The target is a PadR family transcriptional regulator from Deinococcus. The site is a stretch of beta strands with the helices and loops around them, and the binder is an antibody Fv.

Target sequence: MNPLKSGTLDLALLAALQDQPRYGLDILRHVNERSGGLFDLREGSLYPALHRLVKAGWIESDWQPSDRGGAPRKVYQLTDDGREALHAKRQEWQTLRGALDALLIRALLRRTPTRRSA

Starting design: VH: EVQLVQSGAEVKKPGSSVKVSCKASGGTFSGYSISWVRQAPGQGLEWMGAIDPIYGTTNYAQKFQGRVTITADESTSTAYMELSSLRSEDTAVYYCARGNRFMLSLRYWGQGTLVTVSS VL: NFMLTQPHSVSESPGKTVTISCTRSSGNIGNANVQWYQQRPGSAPTTVIYEDVFRFSGVPDRFSGSIDSSSNSASLTISGLKTEDEADYYCQSADVFLLQIVFGGGTKLTVL

Folding the sequences together gives this model.
């Protein structure tokens, strides 16, 4: 996994749950589809991350009956702490993105000399 | 932080009803279920029922079906439990507890409300 | 429609380890979450373990939860026992099809 993707995985998982509870594989599908496959999230990466988020108290899970009548399946949702963590992580990301954009824009401006006069 | 604060102790006569309130603070009220659990003196915990405040969906333990009514008021972040046709064996501490939306677990507990039923 | 059976009481010395069992009478213990609650005399219950294994906020790491599918049971283990651990302990699970919360009968832990 790309280091930038691994550094934002918690944010992506929390974001996948902001609108509704989801089954684990639906979270995986949602993140991969919404990122255009960039995250390339697999079960081996998904469930350890979900376990970490439950341990942090940011998400919780419970069992729901299956529509097919088999064994119940786990559904995940944000807790109140998880919504706060999502908000905080989104702000941190926006701050980082803005800082990086400013640096990258300044690098481009130096490469393309422009007179900025008062 | 999540806090559940219940109404004060009550003394009731047999055949009457009691309504206990549970005010939630420190979180999103509508995102979680509220359960009611009672404990008679020297006894264990007994689940009575739960409500999902968003949809008003209730589910009651069979023992209390027909005698218990659980309601919620989102505008005041308050849940209520009313138990009718009280008997002396309904003497207990009544707890509210916040669970998840699926009404299958509990996390935060209120302080309890003693209801004494005596003539 | 199931019961959760706990021992009525357990006792152990300070510094030792105790395990409190919670056996489900029918259906699979692994098809619902198990919670553990602590209740000191005169106090409301407080959550110790949620979702089988996770400690609730503020709970010391000497408390742990586990599931044993072969015996259809859950366990609460308390290591390094302290006198302050003396309390009643309840397991809780649910019938996910009937949406019914089920408590165990409770276990009185005495620290001698």
């Amino acid at each position: 996994m790309n280091p930038l993707k691994s550094g934002t995985l918690d944010l992506a998982l929390l974001a996948a749950l902001q609108d509704q509870p989801r089954y684990g594989l639906d979270i995986l599908r949602h993140v991969n589809e919404r990122s255009g496959g960039l995250f390339d999230l697999r079960e081996g990466s998904l469930y350890p991350a979900l376990h970490r988020l439950v341990k942090a108290g940011w998400i919780e899970s419970d069992w729901q009956p299956s529509d097919r009548g088999g064994a119940p399946r786990k559904v995940y949702q944000l807790t109140d702490d998880g919504r706060e963590a999502l908000h905080a992580k989104r702000q941190e990301w926006q701050t980082l993105r803005g800082a990086l954009d400013a640096l990258l824009i300044r690098a481009l401006l130096r490469r393309t000399p422009t007179r900025r006069s008062a | 932080e999540v806090q559940l604060v219940q109404s004060g102790a009550e003394v009731k006569k047999p055949g009457s009803s009691v309504k206990v309130s549970c005010k939630a603070s420190g979180g999103t009220f509508s995102g979680y279920s509220i359960s009611w659990v009672r404990q008679a003196p020297g006894q264990g915990l007994e689940w009575m029922g739960a409500i999902d405040p968003i949809y008003g969906t209730t589910n009651y333990a069979q023992k209390f079906q027909g005698r218990v009514t659980i309601t919620a008021d989102e505008s005041t972040s308050t849940a209520y439990m009313e138990l009718s046709s009280l008997r002396s064996e309904d003497t207990a501490v009544y707890y509210c507890a916040r669970g998840n939306r699926f009404m299958l677990s509990l996390r935060y507990w209120g302080q309890g409300t003693l209801v004494t039923v005596s003539s | 429609n199931f019961m959760l059976t706990q021992p009525h009481s357990v006792s152990e010395s300070p510094g030792k380890t105790v395990t409190i069992s919670c056996t489900r009478s029918s259906g699979n213990i692994g098809n619902a979450n198990v919670q553990w609650y602590q209740q000191r005399p005169g106090s409301a219950p407080t959550t110790v373990i949620y979702e089988d294994v996770f400690r609730f906020s503020g709970v010391p790491d000497r408390f742990s939860g586990s599931i044993d599918s072969s015996s259809n049971s859950a366990s609460l283990t308390i290591s390094g026992l302290k006198t302050e651990d003396e309390a009643d302990y309840y397991c809780q699970s649910a019938d996910v099809f009937l949406l019914q919360i089920v408590f165990g009968g409770g276990t009185k832990l005495t620290v001698l």

All structures and binding changes here are computed, with nothing measured in the lab. Numbering runs sequentially along each chain rather than by an antibody scheme. Antibody residues are marked heavy or light, and all others belong to the target, whose site centres on the strand from E60 to Q64.

What does heavy Y32F + light A32K do to the starting design? Heavy Y32, in CDR-H1, rests against target D80 and hydrogen bonds to its backbone, while light A32, in CDR-L1, only grazes W63. The mutant is predicted to bind far worse, with no reliable placement on the target, so the starting design stays. Removing the tyrosine hydroxyl or crowding W63 with a lysine could each be responsible.

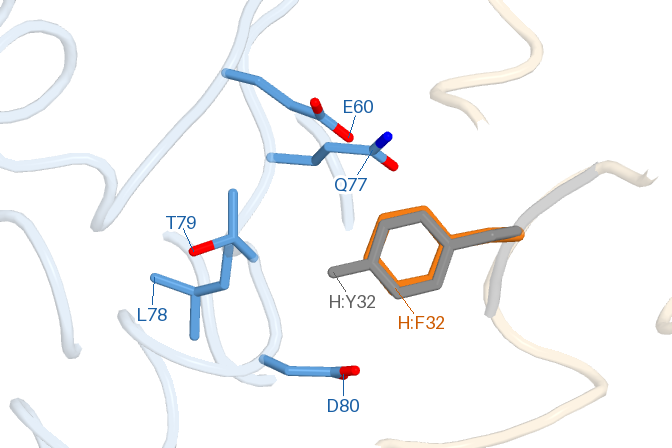
Heavy Y32F is overlaid on the earlier pose, with the old side chain in gray, the new one in orange and target E60, Q77, L78, T79 and D80 in blue. Here and below, any dashes link polar atoms that lie close in one sampled model; the description keeps to bonds found in a majority of the models.

How does heavy N100T + light N31Y fare? Heavy N100, in CDR-H3, hydrogen bonds to target D62, and light N31, in CDR-L1, touches P72. The predicted effect is positive, making this the best design so far.

Light Y31 now lies against W63, A71 and P72, while heavy T100 trades the D62 bond for contact with E60. Heavy F102 shifts from Q64 to E60, and CDR-H1 loses backbone hydrogen bonding with D80. An aromatic ring plausibly covers the tryptophan and proline patch better than a small amide, though either mutation could supply the gain.

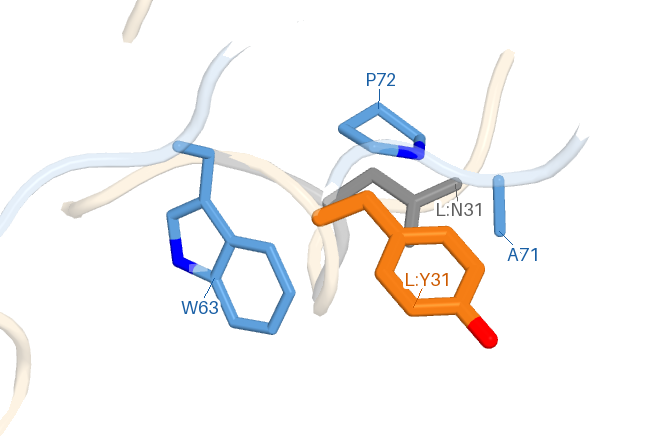
Light N31Y is shown with target W63, A71 and P72.

What about light N33Q + light F97M? Light N33, in CDR-L1, hydrogen bonds to target D62, W63 and the backbone of S61. Light F97, in CDR-L3, sits against P65 and P72. This mutant scores far below the best design so far and yields no dependable complex. Glutamine's extra carbon may push the amide out of register with the strand, and methionine may fit the prolines less well than a flat ring.

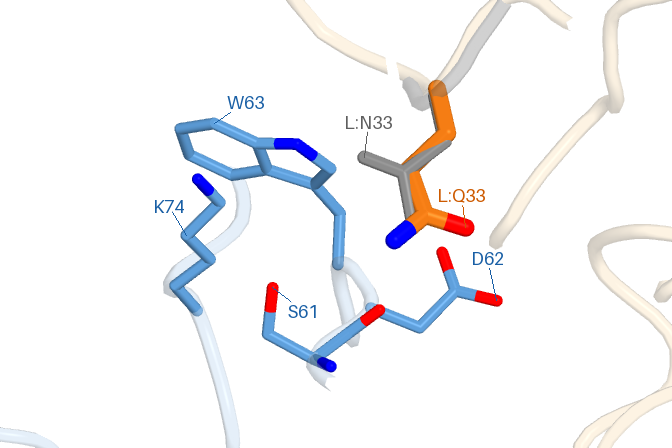
Light N33Q is overlaid on the earlier pose beside target S61, D62, W63 and K74.

What happens with heavy P53I + light L99K? Neither heavy P53, in CDR-H2, nor light L99, in CDR-L3, has a consistent contact with the target. The pair is predicted to be helpful, and both mutations are carried forward.

Light K99 reaches Q64 with a hydrogen bond, while heavy I53 still has no steady partner. CDR-H3 also rearranges: heavy R98 gains a salt bridge to D80, heavy T100 bonds to D62, and heavy F102 leaves E60 and meets P21, while heavy R101 gives up links to E60 and D80. The benefit may come from lysine's long reach and polar tip, or from these indirect shifts.

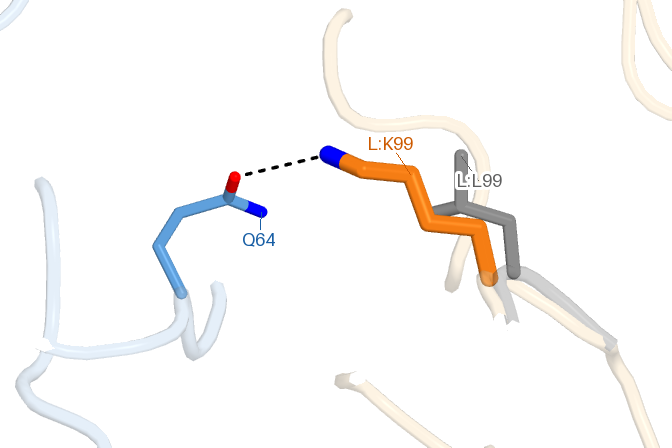
Light L99K is shown with target Q64.

Where does heavy F102Y + heavy S105K lead? Both positions are in CDR-H3, where heavy F102 nestles among target P21, D62, Q64 and V75, and heavy S105 hydrogen bonds to D62. The modelled interaction gets weaker, and the pair is dropped.

The tyrosine keeps most of the ring's contacts but exchanges P21 for Q77. The lysine bonds to the S61 backbone in place of D62, and light E51 ends up close to the similarly charged E60. That repulsion, or a ring displaced by its new hydroxyl, may account for the loss.

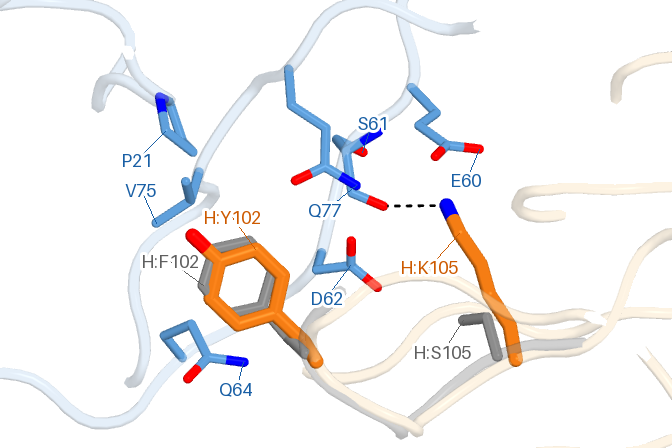
Heavy F102Y + heavy S105K is shown with target P21, E60, S61, D62, Q64, V75 and Q77.

How does the interface respond to heavy M103G + light Y50R? Heavy M103, in CDR-H3, has no lasting target contact, and the framework residue light Y50 hydrogen bonds to the backbone of V54. This mutant scores above the best design so far and takes its place.

Light R50 bonds to the backbones of both V54 and K55, heavy G103 brushes D62, and heavy T28 gains a hydrogen bond to D80. Arginine's broad hydrogen-bonding head probably suits the carbonyls near the end of this helix, while glycine might let CDR-H3 settle more easily. Their contributions cannot be separated here.

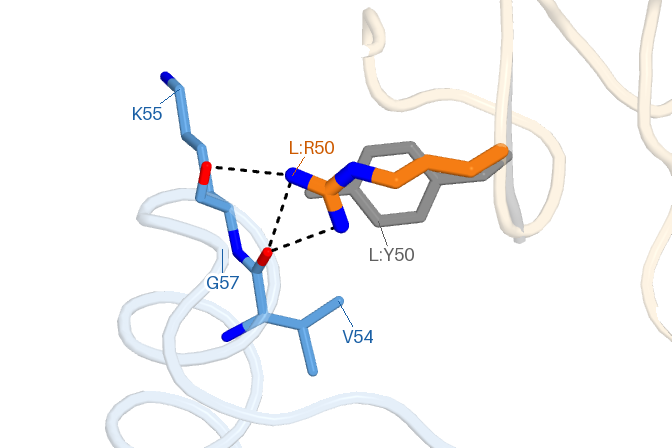
Light Y50R is shown with target V54, K55 and G57.

What comes of light E51H + light F97M? Light E51, in CDR-L2, lies against target E60 and S61 and hydrogen bonds to the serine's side chain and backbone. Light F97 still covers P65 and P72. The predicted effect is negative, so neither mutation is kept.

The histidine touches V54, E60 and S61 without those hydrogen bonds. The methionine holds P65 but loses P72, although neighbouring light V96 picks up Q64 and P65. The added packing apparently does not repay what is lost.

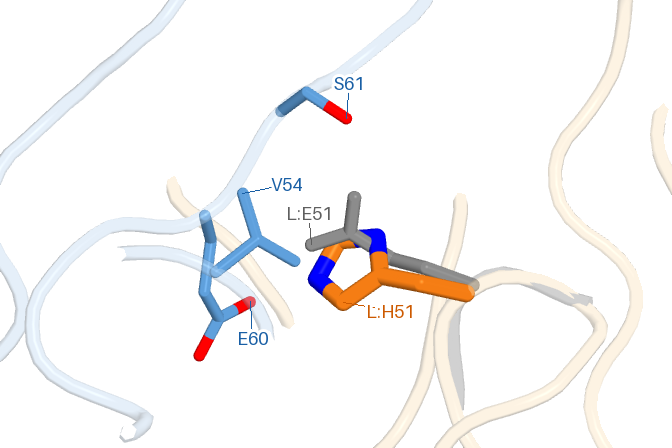
Light E51H is shown with target V54, E60 and S61.

And light E51M + light F54L? This replaces the same S61-bonding glutamate along with a CDR-L2 phenylalanine that leans on target H51, V54 and K55. The pair is predicted to be very harmful and is set aside.

Like histidine, methionine contacts V54, E60 and S61 but makes no hydrogen bond. The leucine only skims V54 and K55. Light R50 loses its bond to K55, and light N33 switches its bond from W63 to D62. The likely cost is a looser fit to both strand and helix.

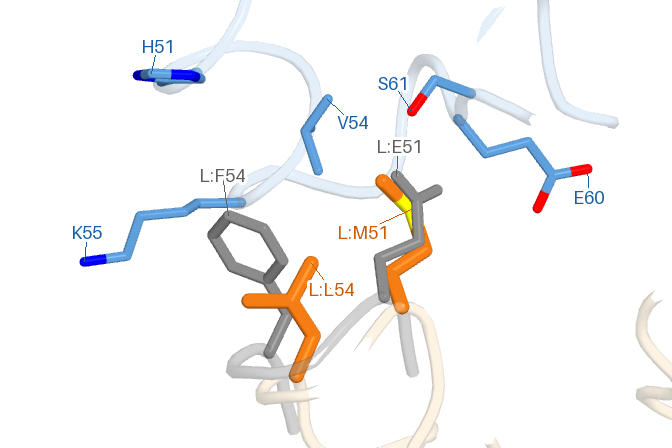
Light E51M + light F54L is shown with target H51, V54, K55, E60 and S61.

What follows from heavy R101G + light F54E? Heavy R101, in CDR-H3, rests on target Q77, and light F54 is the ring against the helix. The modelled interaction gets much weaker, with no trustworthy arrangement of the partners, and the mutant is discarded. Glycine removes the side chain that meets Q77, while glutamate puts a charge against nonpolar V54. Either could upset the interface.

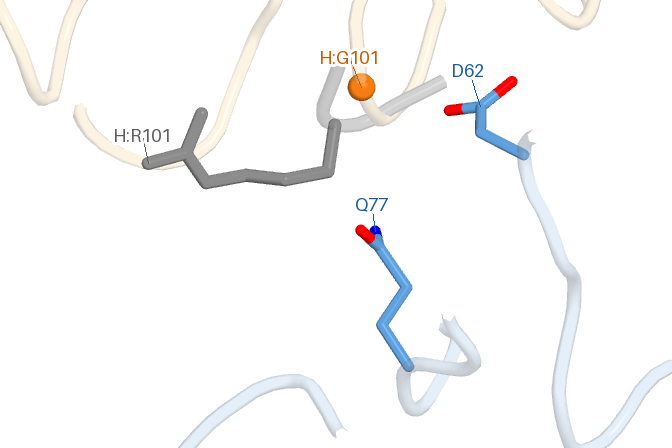
Heavy R101G is overlaid on the earlier pose beside target D62 and Q77.

How about heavy R101V + light R50Y? The arginine on Q77 becomes a short, branched residue, and the arginine bonded to the V54 and K55 backbones returns to tyrosine. This mutant is predicted to bind far worse than the best design so far, and its placement is too uncertain to read contacts from. Earlier designs dock with light Y50, which casts some suspicion on the valine, but the reversion may contribute too.

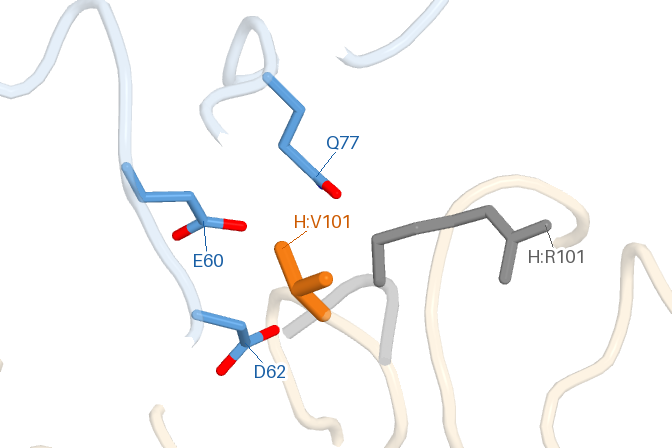
Heavy R101V is overlaid on the earlier pose beside target E60, D62 and Q77.

What is the effect of heavy F102D + light Y31R? Heavy F102 contacts target P21, D62, Q64 and V75, with a backbone hydrogen bond to D62, and light Y31 covers W63, A71 and P72. The predicted effect is strongly negative, no convincing complex forms, and both rings are retained. Aspartate would probably repel D62 and leave V75 uncovered, and arginine may be a poor substitute on the largely nonpolar patch.

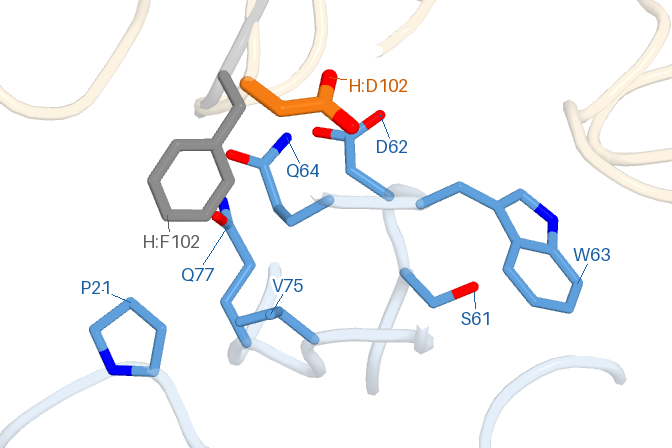
Heavy F102D is overlaid on the earlier pose among target P21, D62, Q64, V75 and their neighbours.

What does heavy R101T + heavy F102Y bring? These CDR-H3 neighbours together span target Q77 and the surface from P21 across to Q64. The mutant scores far below the best design so far and goes no further.

The threonine touches P21 and hydrogen bonds to Q77, but the tyrosine keeps only Q64, and heavy T28 loses its bond to D80. New hydrogen bonds do not seem to compensate for an unseated ring. Both mutants carrying heavy Y102 lose ground, which suggests the hydroxyl is unwelcome, though it is never tested alone.

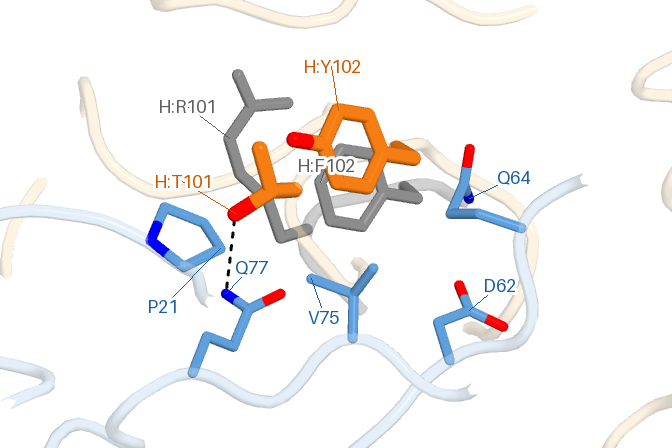
Heavy R101T + heavy F102Y is shown with target P21, D62, Q64, V75 and Q77.

How does light N33L + light K99Y turn out? At this stage light N33 hydrogen bonds to target W63 and the S61 backbone, while light K99 makes only glancing contact with Q64. The pair is predicted to be very harmful, gives no credible binding geometry and is left behind. Leucine is close to asparagine in size but cannot make its side-chain hydrogen bonds, a plausible cause, although the bulky tyrosine may also interfere.

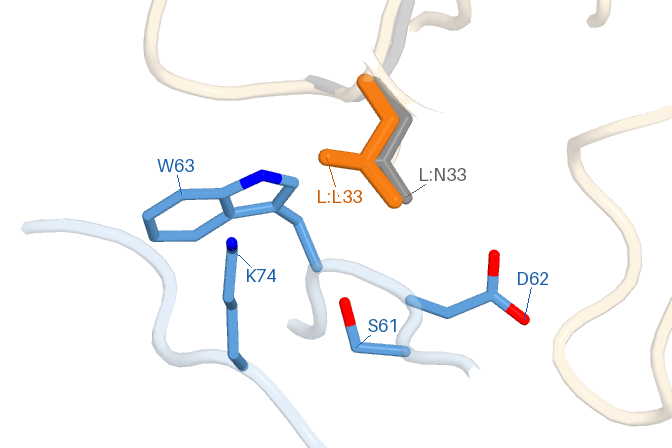
Light N33L is overlaid on the earlier pose beside target S61, D62, W63 and K74.

What about light N33Y + light F54L? The asparagine bonded to S61 and W63 becomes a ring, and the ring on H51, V54 and K55 becomes a leucine. The modelled interaction gets far weaker, so the best design so far is unchanged.

The tyrosine hydrogen bonds to S61 and presses against S61, D62, W63 and K74. However, the leucine hardly reaches V54, light R50 loses its bonds to the helix, and heavy T28 lets go of D80. The larger residue may wedge the light chain away, or leucine may simply be too small to hold the helix, as its earlier appearance also suggests.

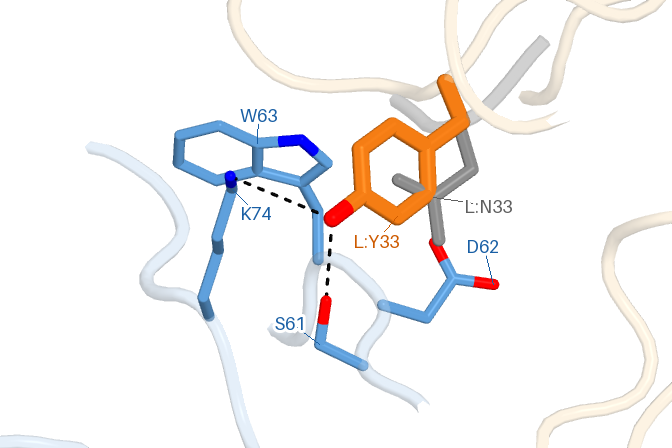
Light N33Y is shown with target S61, D62, W63 and K74.

The best design overall is heavy P53I + heavy N100T + heavy M103G + light N31Y + light Y50R + light L99K. It is predicted to bind far better than the starting design, with a confidently modelled interface.

Final design: VH: EVQLVQSGAEVKKPGSSVKVSCKASGGTFSGYSISWVRQAPGQGLEWMGAIDIIYGTTNYAQKFQGRVTITADESTSTAYMELSSLRSEDTAVYYCARGTRFGLSLRYWGQGTLVTVSS VL: NFMLTQPHSVSESPGKTVTISCTRSSGNIGYANVQWYQQRPGSAPTTVIREDVFRFSGVPDRFSGSIDSSSNSASLTISGLKTEDEADYYCQSADVFLKQIVFGGGTKLTVL

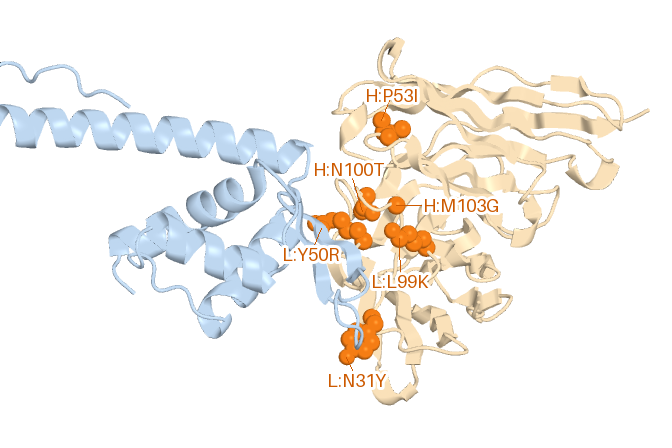
The whole final complex is shown with the target in pale blue, the binder in pale orange and the side chains that differ from the start as orange spheres.

Along the target's central strand, the predictions favor well-fitted polar partners: light N33 for S61 and W63, light E51 for S61, heavy T100 for D62, and heavy R107 in a salt bridge with E60. Target D80 takes a salt bridge from heavy R98 and hydrogen bonds from heavy T28 and heavy Y32. Long arginine side chains are favored at light R50, on the helix backbone, and at heavy R101, against Q77.

Around these polar contacts, the predictions favor aromatic rings: heavy F102 near P21 and V75, light Y31 on W63 and P72 alongside light V96, light F97 on the loop prolines, and light F54 on the helix. Because the mutations come in pairs, each single preference remains an inference. The changes to avoid, going by the predictions, are shrinking or charging those rings, adding a hydroxyl to heavy F102, shortening heavy R101, and trading the hydrogen bonds of light N33 or light E51 for bulk.